# A helical minibinder against bis(5'-nucleosyl)-tetraphosphatase

The surface covered by this binder consists of a helix carrying both charged and aliphatic side chains, together with neighbouring loops and strands that supply polar groups and aromatic rings. It belongs to the asymmetrical bis(5'-nucleosyl)-tetraphosphatase of an unclassified member of the Eubacteriales. The binder, 83 residues long, meets it with two helices.

Target sequence: MKYEKSCGAVIYRHNEDKIEYLLVFNKKAGANGHWGFPKGHKEGTENEYETAQREIFEEIGISVVFCGNTRAVTTYSPKEGIKKDAVYFLATPKSGQEIKLQHSEIAEYSWCSPEKARILLTYDAPVLDKIEKSM

Starting binder sequence: GLSPEERALNAYADELQRIQVEEKPRLASKFERLERLGDEERRRGRGGPDPRLTAQIEAQMAAIRAQLKRVSARFDAAEALKV

Modelled complex:
Amino acid sequence: MKYEKSCGAVIYRHNEDKIEYLLVFNKKAGANGHWGFPKGHKEGTENEYETAQREIFEEIGISVVFCGNTRAVTTYSPKEGIKKDAVYFLATPKSGQEIKLQHSEIAEYSWCSPEKARILLTYDAPVLDKIEKSM
Amino acid sequence: GLSPEERALNAYADELQRIQVEEKPRLASKFERLERLGDEERRRGRGGPDPRLTAQIEAQMAAIRAQLKRVSARFDAAEALKV
């Protein structure tokens, strides 16, 4: 059994007093693409926050501020013999930035109401549920 | 030519992609539009929201939720067969 870890964030903003979450449509890596939150593999000696910041910047070109101690984890098996944790922090974008997609990894993004997000999310609606309980 | 097994796997992959790329985004766009209409109706001035229009918006949103349950069941079935 091999173990992998990815780190990312549920990124939110306020638009006219309503919360919107940032979703990305990733390109498949041997499977069909899906809507999820930005994340990527932990590298070297990074801690989880360092991984999340790096991956968010690489994939969507923005930096974020992490909010409190909110952390959600989901565990799955991307293929036989591998267990993977995906760790998500709660975050807000820093001001004055534009999203710039890494097109090799990310096909599209959308700022979504909470229910639109749950409609689009393929696997990670439970992550959003966990994050929202801590907000 | 493709074997019967390869054709079946391609059909499952196409079904998963159609759901993720076409059907769910179409339903999400419809739902978002209904959310905006509902917000506009709740923000009406004196006289308050029209109850008939509000009920119509809520019924259409409920229909989308029901359709999403069926789409999710199709997704799960197709994904299980790709083992």

All structures and effects on binding described here are computed, not measured. Each step alters the working design, the best found up to that point, and is compared with it.

## Step 1: Alanine 13 to serine and phenylalanine 75 to leucine

Changing alanine 13 to serine and phenylalanine 75 to leucine is predicted to diminish binding sharply. In the starting binder, the backbone of Ala13 on the first helix hydrogen-bonds to target Asn32, while Phe75 on the second rests against target Thr122 and Tyr123. The variant cannot be placed reliably on the target. Losing the aromatic ring is a plausible cause, but the two substitutions cannot be judged separately. Neither is kept.

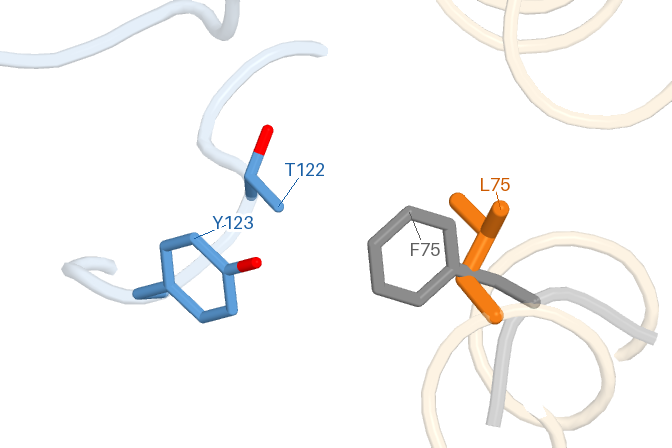
Phenylalanine 75 to leucine, overlaid on the earlier pose, with the old side chain in gray, the new one in orange and target Thr122 and Tyr123 in blue. The close-ups each come from a single predicted structure, whose polar contacts are dashed; the text goes by what most predictions agree on, which may be fewer bonds.

## Step 2: Serine 72 to glutamine

Serine 72 to glutamine leaves predicted binding about the same. The serine, on the second helix, has no stable partner, and the longer glutamine only grazes target Thr122. Elsewhere, binder Ala28 gains contact with target Ile119, while binder Ala13 loses its hydrogen bond to target Asn32. The working design stays as it is.

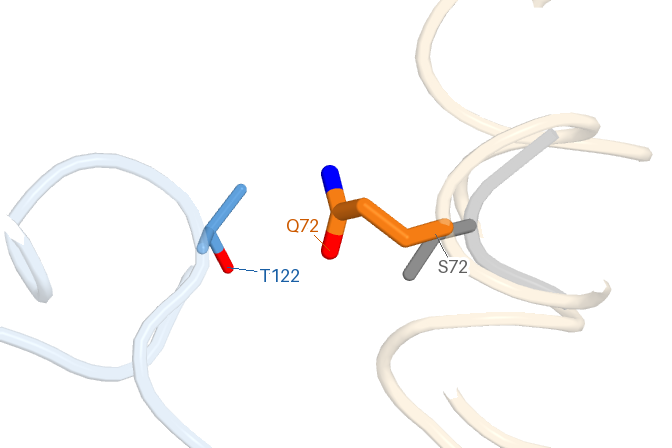
Serine 72 to glutamine beside target Thr122.

## Step 3: Glutamine 17 to glutamate

With glutamine 17 to glutamate, predicted binding is stronger. The glutamine on the first helix simply lies against target Asn32. Glutamate hydrogen-bonds to that residue and also settles against target Lys27, forming a salt bridge. The two side chains are nearly the same size, so the added charge is the likely source of the gain.

Binder Gln20 also picks up contact with target Phe25 and a hydrogen bond from its backbone to target Trp35, and binder Pro25 meets target Leu120. Glu17 is carried forward.

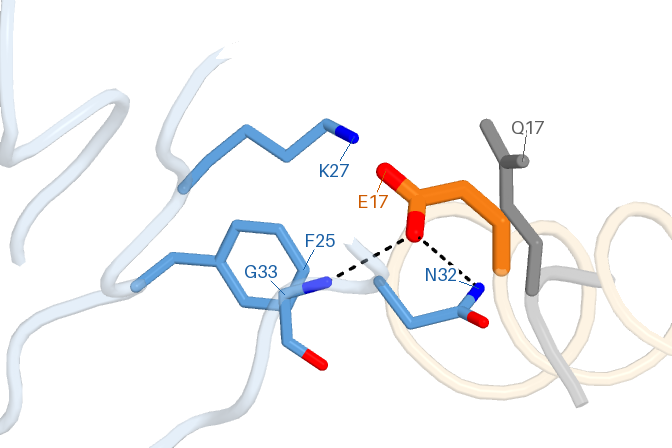
Glutamine 17 to glutamate among target Phe25, Lys27, Asn32 and Gly33.

## Step 4: Alanine 13 to isoleucine and aspartate 39 to asparagine

Alanine 13 to isoleucine, paired with aspartate 39 to asparagine, is predicted to be severely damaging. These positions lie far apart on the first helix, where the Ala13 backbone bonds to target Asn32 and Asp39 forms a salt bridge with target Lys18. No dependable complex emerges for the variant. Added bulk at one site, lost charge at the other, or both could be responsible, and the pair is discarded.

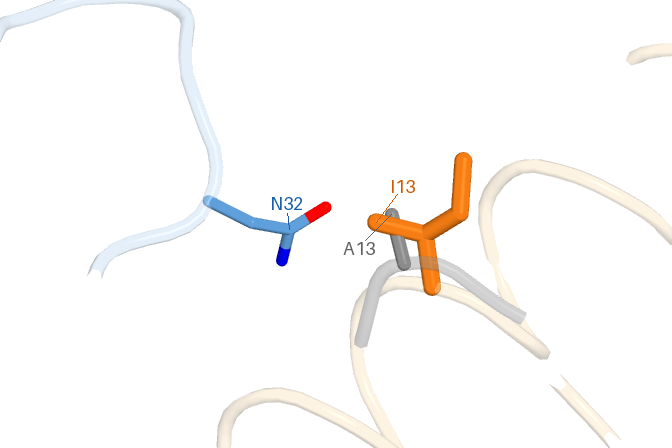
Alanine 13 to isoleucine near target Asn32, overlaid on the earlier pose.

## Step 5: Glutamine 20 to alanine

Predicted binding is far weaker after glutamine 20 to alanine. In the working design, this first-helix glutamine lies against target Phe25 and Thr122. Its side chain hydrogen-bonds to target Thr122 and the backbone of target Gly33, and its own backbone bonds to target Trp35. A methyl group has neither the reach nor the polar atoms of glutamine, which may explain why the variant finds no convincing position. Gln20 stays.

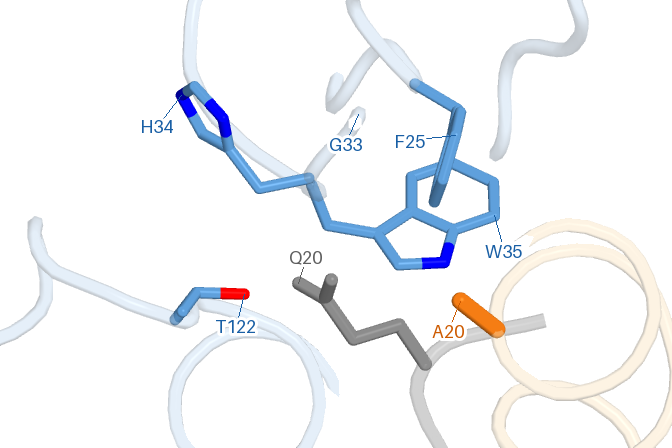
Glutamine 20 to alanine with target Phe25, Gly33, His34, Trp35 and Thr122.

## Step 6: Arginine 65 to glutamine and leucine 68 to methionine

Together, arginine 65 to glutamine and leucine 68 to methionine are predicted to diminish binding greatly. Both sit on the second helix, where Arg65 at this stage only brushes target Glu115 and Leu68 presses against target Ile119. The pair removes a positive charge and exchanges a branched side chain for a more flexible one. The variant's placement is too uncertain to show which matters, and neither is adopted.

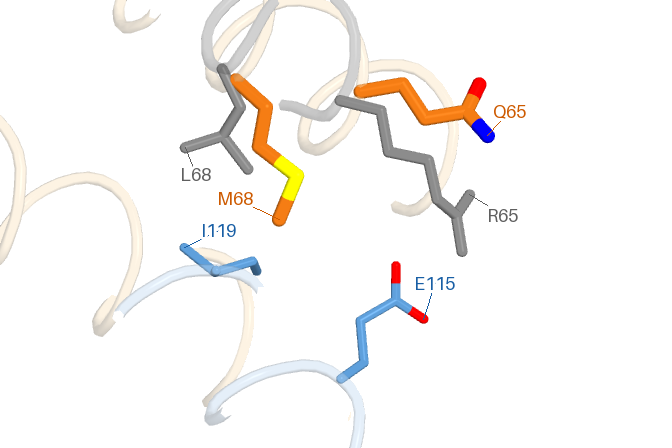
Arginine 65 to glutamine and leucine 68 to methionine, overlaid on the earlier pose with target Glu115 and Ile119.

## Step 7: Glutamate 35 to isoleucine

Glutamate 35 to isoleucine is predicted to be highly damaging. The glutamate, on the first helix, hydrogen-bonds to target Ser113. An isoleucine side chain cannot do so and would plausibly leave the serine without a polar partner, although no trustworthy bound structure is available to confirm this. Glu35 is retained.

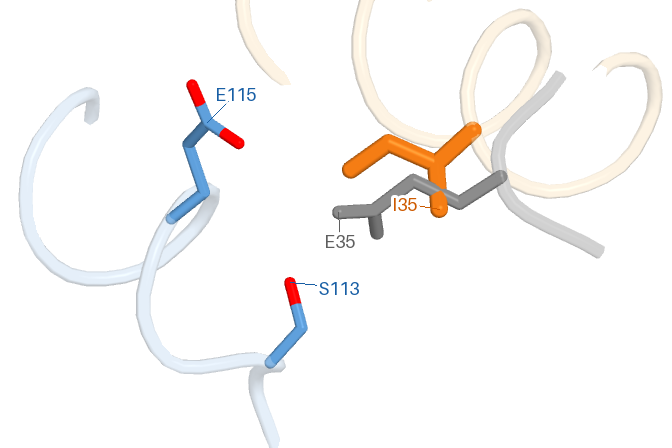
Glutamate 35 to isoleucine next to target Ser113 and Glu115.

## Step 8: Leucine 68 to asparagine

Leucine 68 to asparagine makes predicted binding much weaker. The leucine forms a hydrophobic contact with target Ile119, and with the polar amide in its place the binder has no well-defined position. This suggests that the working design, as it stands, relies on nonpolar packing here. The substitution is set aside.

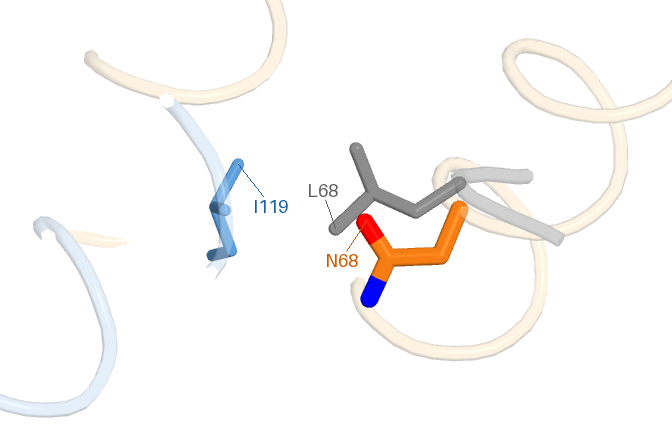
Leucine 68 to asparagine facing target Ile119, overlaid on the earlier pose.

## Step 9: Proline 25 to isoleucine

Proline 25 to isoleucine is predicted to boost binding. The proline contacts target Leu120, whereas isoleucine reaches both Leu120 and target Trp35. The benefit could come from this wider hydrophobic contact or from restoring a backbone amide hydrogen within the first helix, where proline interrupts regular hydrogen bonding.

Other contacts along the helix rearrange. The backbone hydrogen bond to target Asn32 passes from binder Ala13 to Asp14, binder Arg18 comes against that asparagine, and binder Lys24 bonds to the backbone of target Leu121. Binder Glu17 loses its salt bridge to target Lys27, and binder Gln20 leaves target Phe25. Ile25 joins the working design.

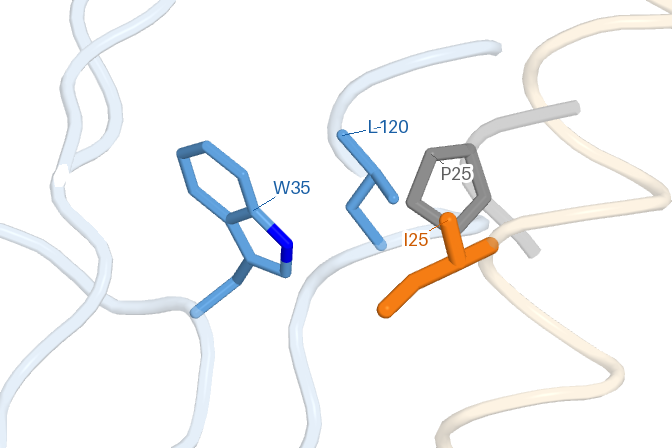
Proline 25 to isoleucine beside target Trp35 and Leu120.

## Step 10: Serine 72 to glutamine

Serine 72 to glutamine, now in a binder carrying Glu17 and Ile25, is predicted to be advantageous. Where serine makes no lasting contact, glutamine lightly touches target Leu121 and Thr122. Binder Lys24 loses its hydrogen bond to the backbone of target Ile119, and a close approach of like charges between binder Glu35 and target Glu115 disappears.

Relief of that repulsion may help, but the contacts do not clearly explain why a substitution that is neutral in step 2 is favorable here. Gln72 is carried forward.

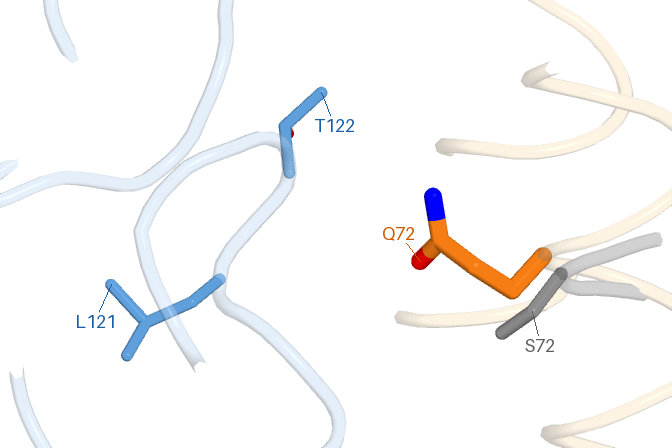
Serine 72 to glutamine with target Leu121 and Thr122.

## Step 11: Glutamine 20 to leucine and leucine 68 to asparagine

Predicted binding is stronger when glutamine 20 to leucine is combined with leucine 68 to asparagine. Binder position 20 by now has no persistent target contact, with either side chain, and Asn68 lies against target Ile119 as the leucine does. Binder Gln72 gains a hydrogen bond to the backbone of target Thr122. Binder Lys24 also comes against Thr122 and moves its hydrogen bond from the backbone of target Leu121 to that of Ile119.

The contrast with step 8 shows how much context matters. Gln72 may give the second helix enough support to do without the leucine, but positions 20 and 25 also differ. Neither substitution can be credited alone, and both are kept.

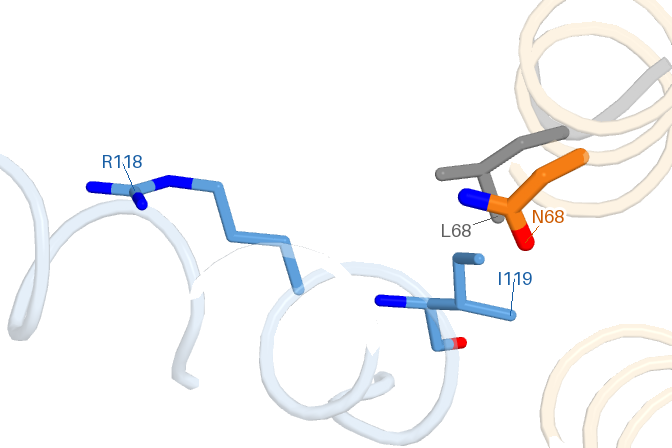
Leucine 68 to asparagine near target Arg118 and Ile119.

## Step 12: Leucine 27 to alanine and aspartate 39 to serine

Leucine 27 to alanine with aspartate 39 to serine is predicted to be tolerated, with little net change. Position 27 on the first helix only skims target Ile119 with either side chain. Binder Ser39 replaces the salt bridge to target Lys18 with a hydrogen bond, so a neutral polar partner appears sufficient in this setting. The working design is unchanged.

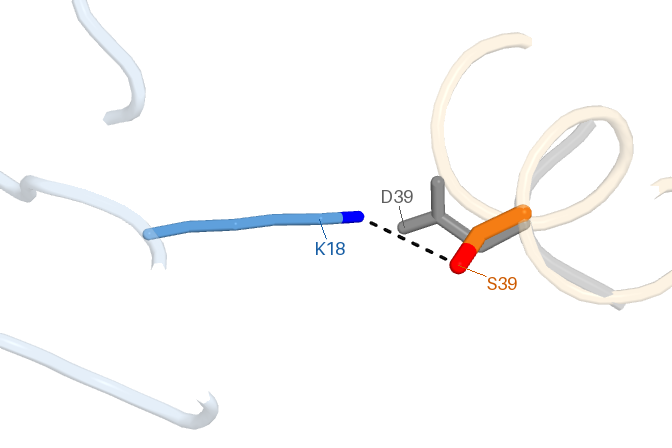
Aspartate 39 to serine opposite target Lys18.

## Step 13: Glutamate 32 to glutamine

Glutamate 32 to glutamine is predicted to diminish binding. The first-helix glutamate lies along target Lys116 and forms a salt bridge with it, whereas glutamine contacts target Leu120 and the binder shifts. Binder Val21 now meets target Thr122 and Tyr123, and binder Phe31 meets target Lys116. In exchange, binder Ala28 leaves that lysine, and binder Asp14 and Lys24 lose their hydrogen bonds to target Asn32 and Ile119, respectively.

Because glutamine keeps the size but removes the charge, the salt bridge probably helps hold the helix in register. Glu32 stays.

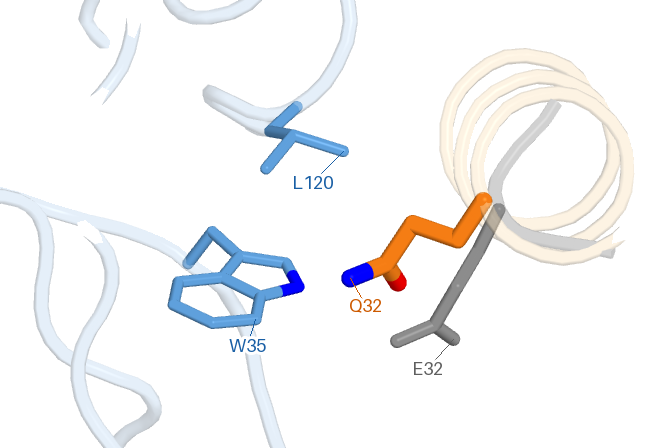
Glutamate 32 to glutamine with target Trp35 and Leu120, the old binder overlaid on the new pose.

## Step 14: Isoleucine 25 to alanine

Predicted binding is essentially unchanged by isoleucine 25 to alanine. Isoleucine rests on target Trp35, while alanine makes only glancing contact with target Leu120. Since the tryptophan contact seems dispensable, the gain in step 9 may owe more to removing proline than to adding bulk. The working design keeps Ile25.

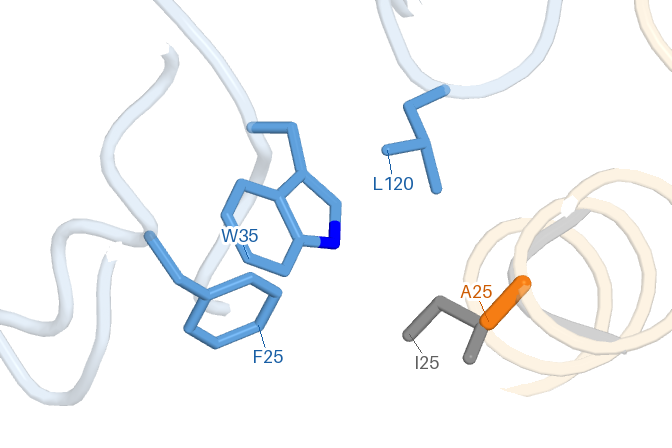
Isoleucine 25 to alanine among target Phe25, Trp35 and Leu120.

## Step 15: Glutamate 17 to aspartate

Glutamate 17 to aspartate is predicted to be tolerated, without gain. Having lost its salt bridge in step 9, binder Glu17 only brushes target Asn32 and Tyr123. Aspartate keeps the charge and a faint contact with that asparagine, so the shorter side chain apparently gives up little. Glu17 is retained.

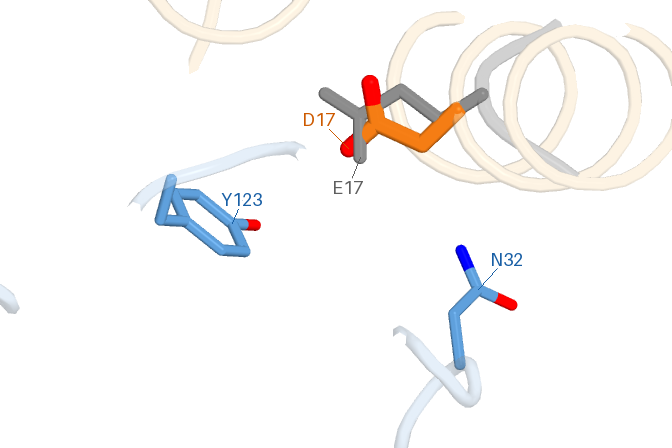
Glutamate 17 to aspartate near target Asn32 and Tyr123.

## Step 16: Glutamate 17 to arginine and phenylalanine 31 to asparagine

Combining glutamate 17 to arginine with phenylalanine 31 to asparagine leaves predicted binding far weaker. Binder Glu17 is only marginally engaged, whereas Phe31 on the same helix covers target Glu115 and Ile119. The variant yields no reliable complex. Loss of the broad nonpolar ring is a reasonable explanation, but the charge reversal may also contribute. Both are rejected.

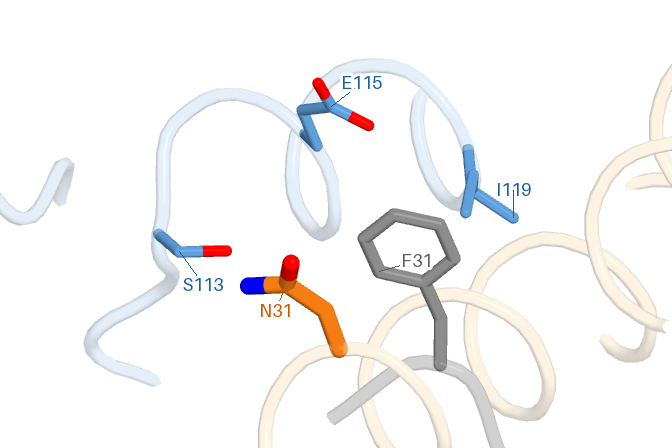
Phenylalanine 31 to asparagine, overlaid on the earlier pose with target Ser113, Glu115 and Ile119.

## The resulting design

The best design overall comes from step 11. It carries glutamine 17 to glutamate, glutamine 20 to leucine, proline 25 to isoleucine, leucine 68 to asparagine and serine 72 to glutamine. Its predicted binding is far stronger than that of the starting binder, and its interface is modelled with confidence.

Final binder sequence: GLSPEERALNAYADELERILVEEKIRLASKFERLERLGDEERRRGRGGPDPRLTAQIEAQMAAIRAQNKRVQARFDAAEALKV

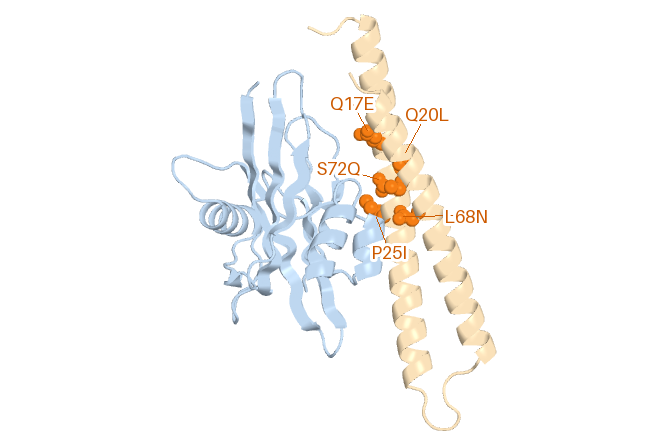
The whole final complex, with the target in pale blue, the binder in pale orange and side chains that differ from the start as orange spheres.

## What this target wants from a binder

The predictions favor nonpolar cover for the target helix, bordered by matching polar groups. On the binder's first helix, the small Ala28 fits against target Lys116, Ile119 and Leu120, Phe31 covers target Glu115 and Ile119, and Lys24 bonds to the target backbone. Single substitutions support a negative charge at binder position 32, facing target Lys116, and a hydrogen-bonding side chain at 35, facing target Ser113. Binder position 25 accepts isoleucine or alanine, 17 accepts either acidic residue, and 39 can meet target Lys18 with aspartate or serine.

On the second helix, the favored design places Gln72, Phe75 and Glu79 against the target loop containing Thr122 and Tyr123, and pairs Arg65 with target Glu115. Both binder phenylalanines are worth preserving, although each is replaced only alongside another substitution, as are Ala13 and Arg65.

The predictions argue against proline at binder position 25, loss of charge at 32 and a hydrophobic side chain such as isoleucine at 35. They also disfavor trimming Gln20 while it holds a network of hydrogen bonds. Preferences at binder positions 68 and 72 depend on the surrounding sequence, so a substitution there deserves another evaluation once the interface has rearranged.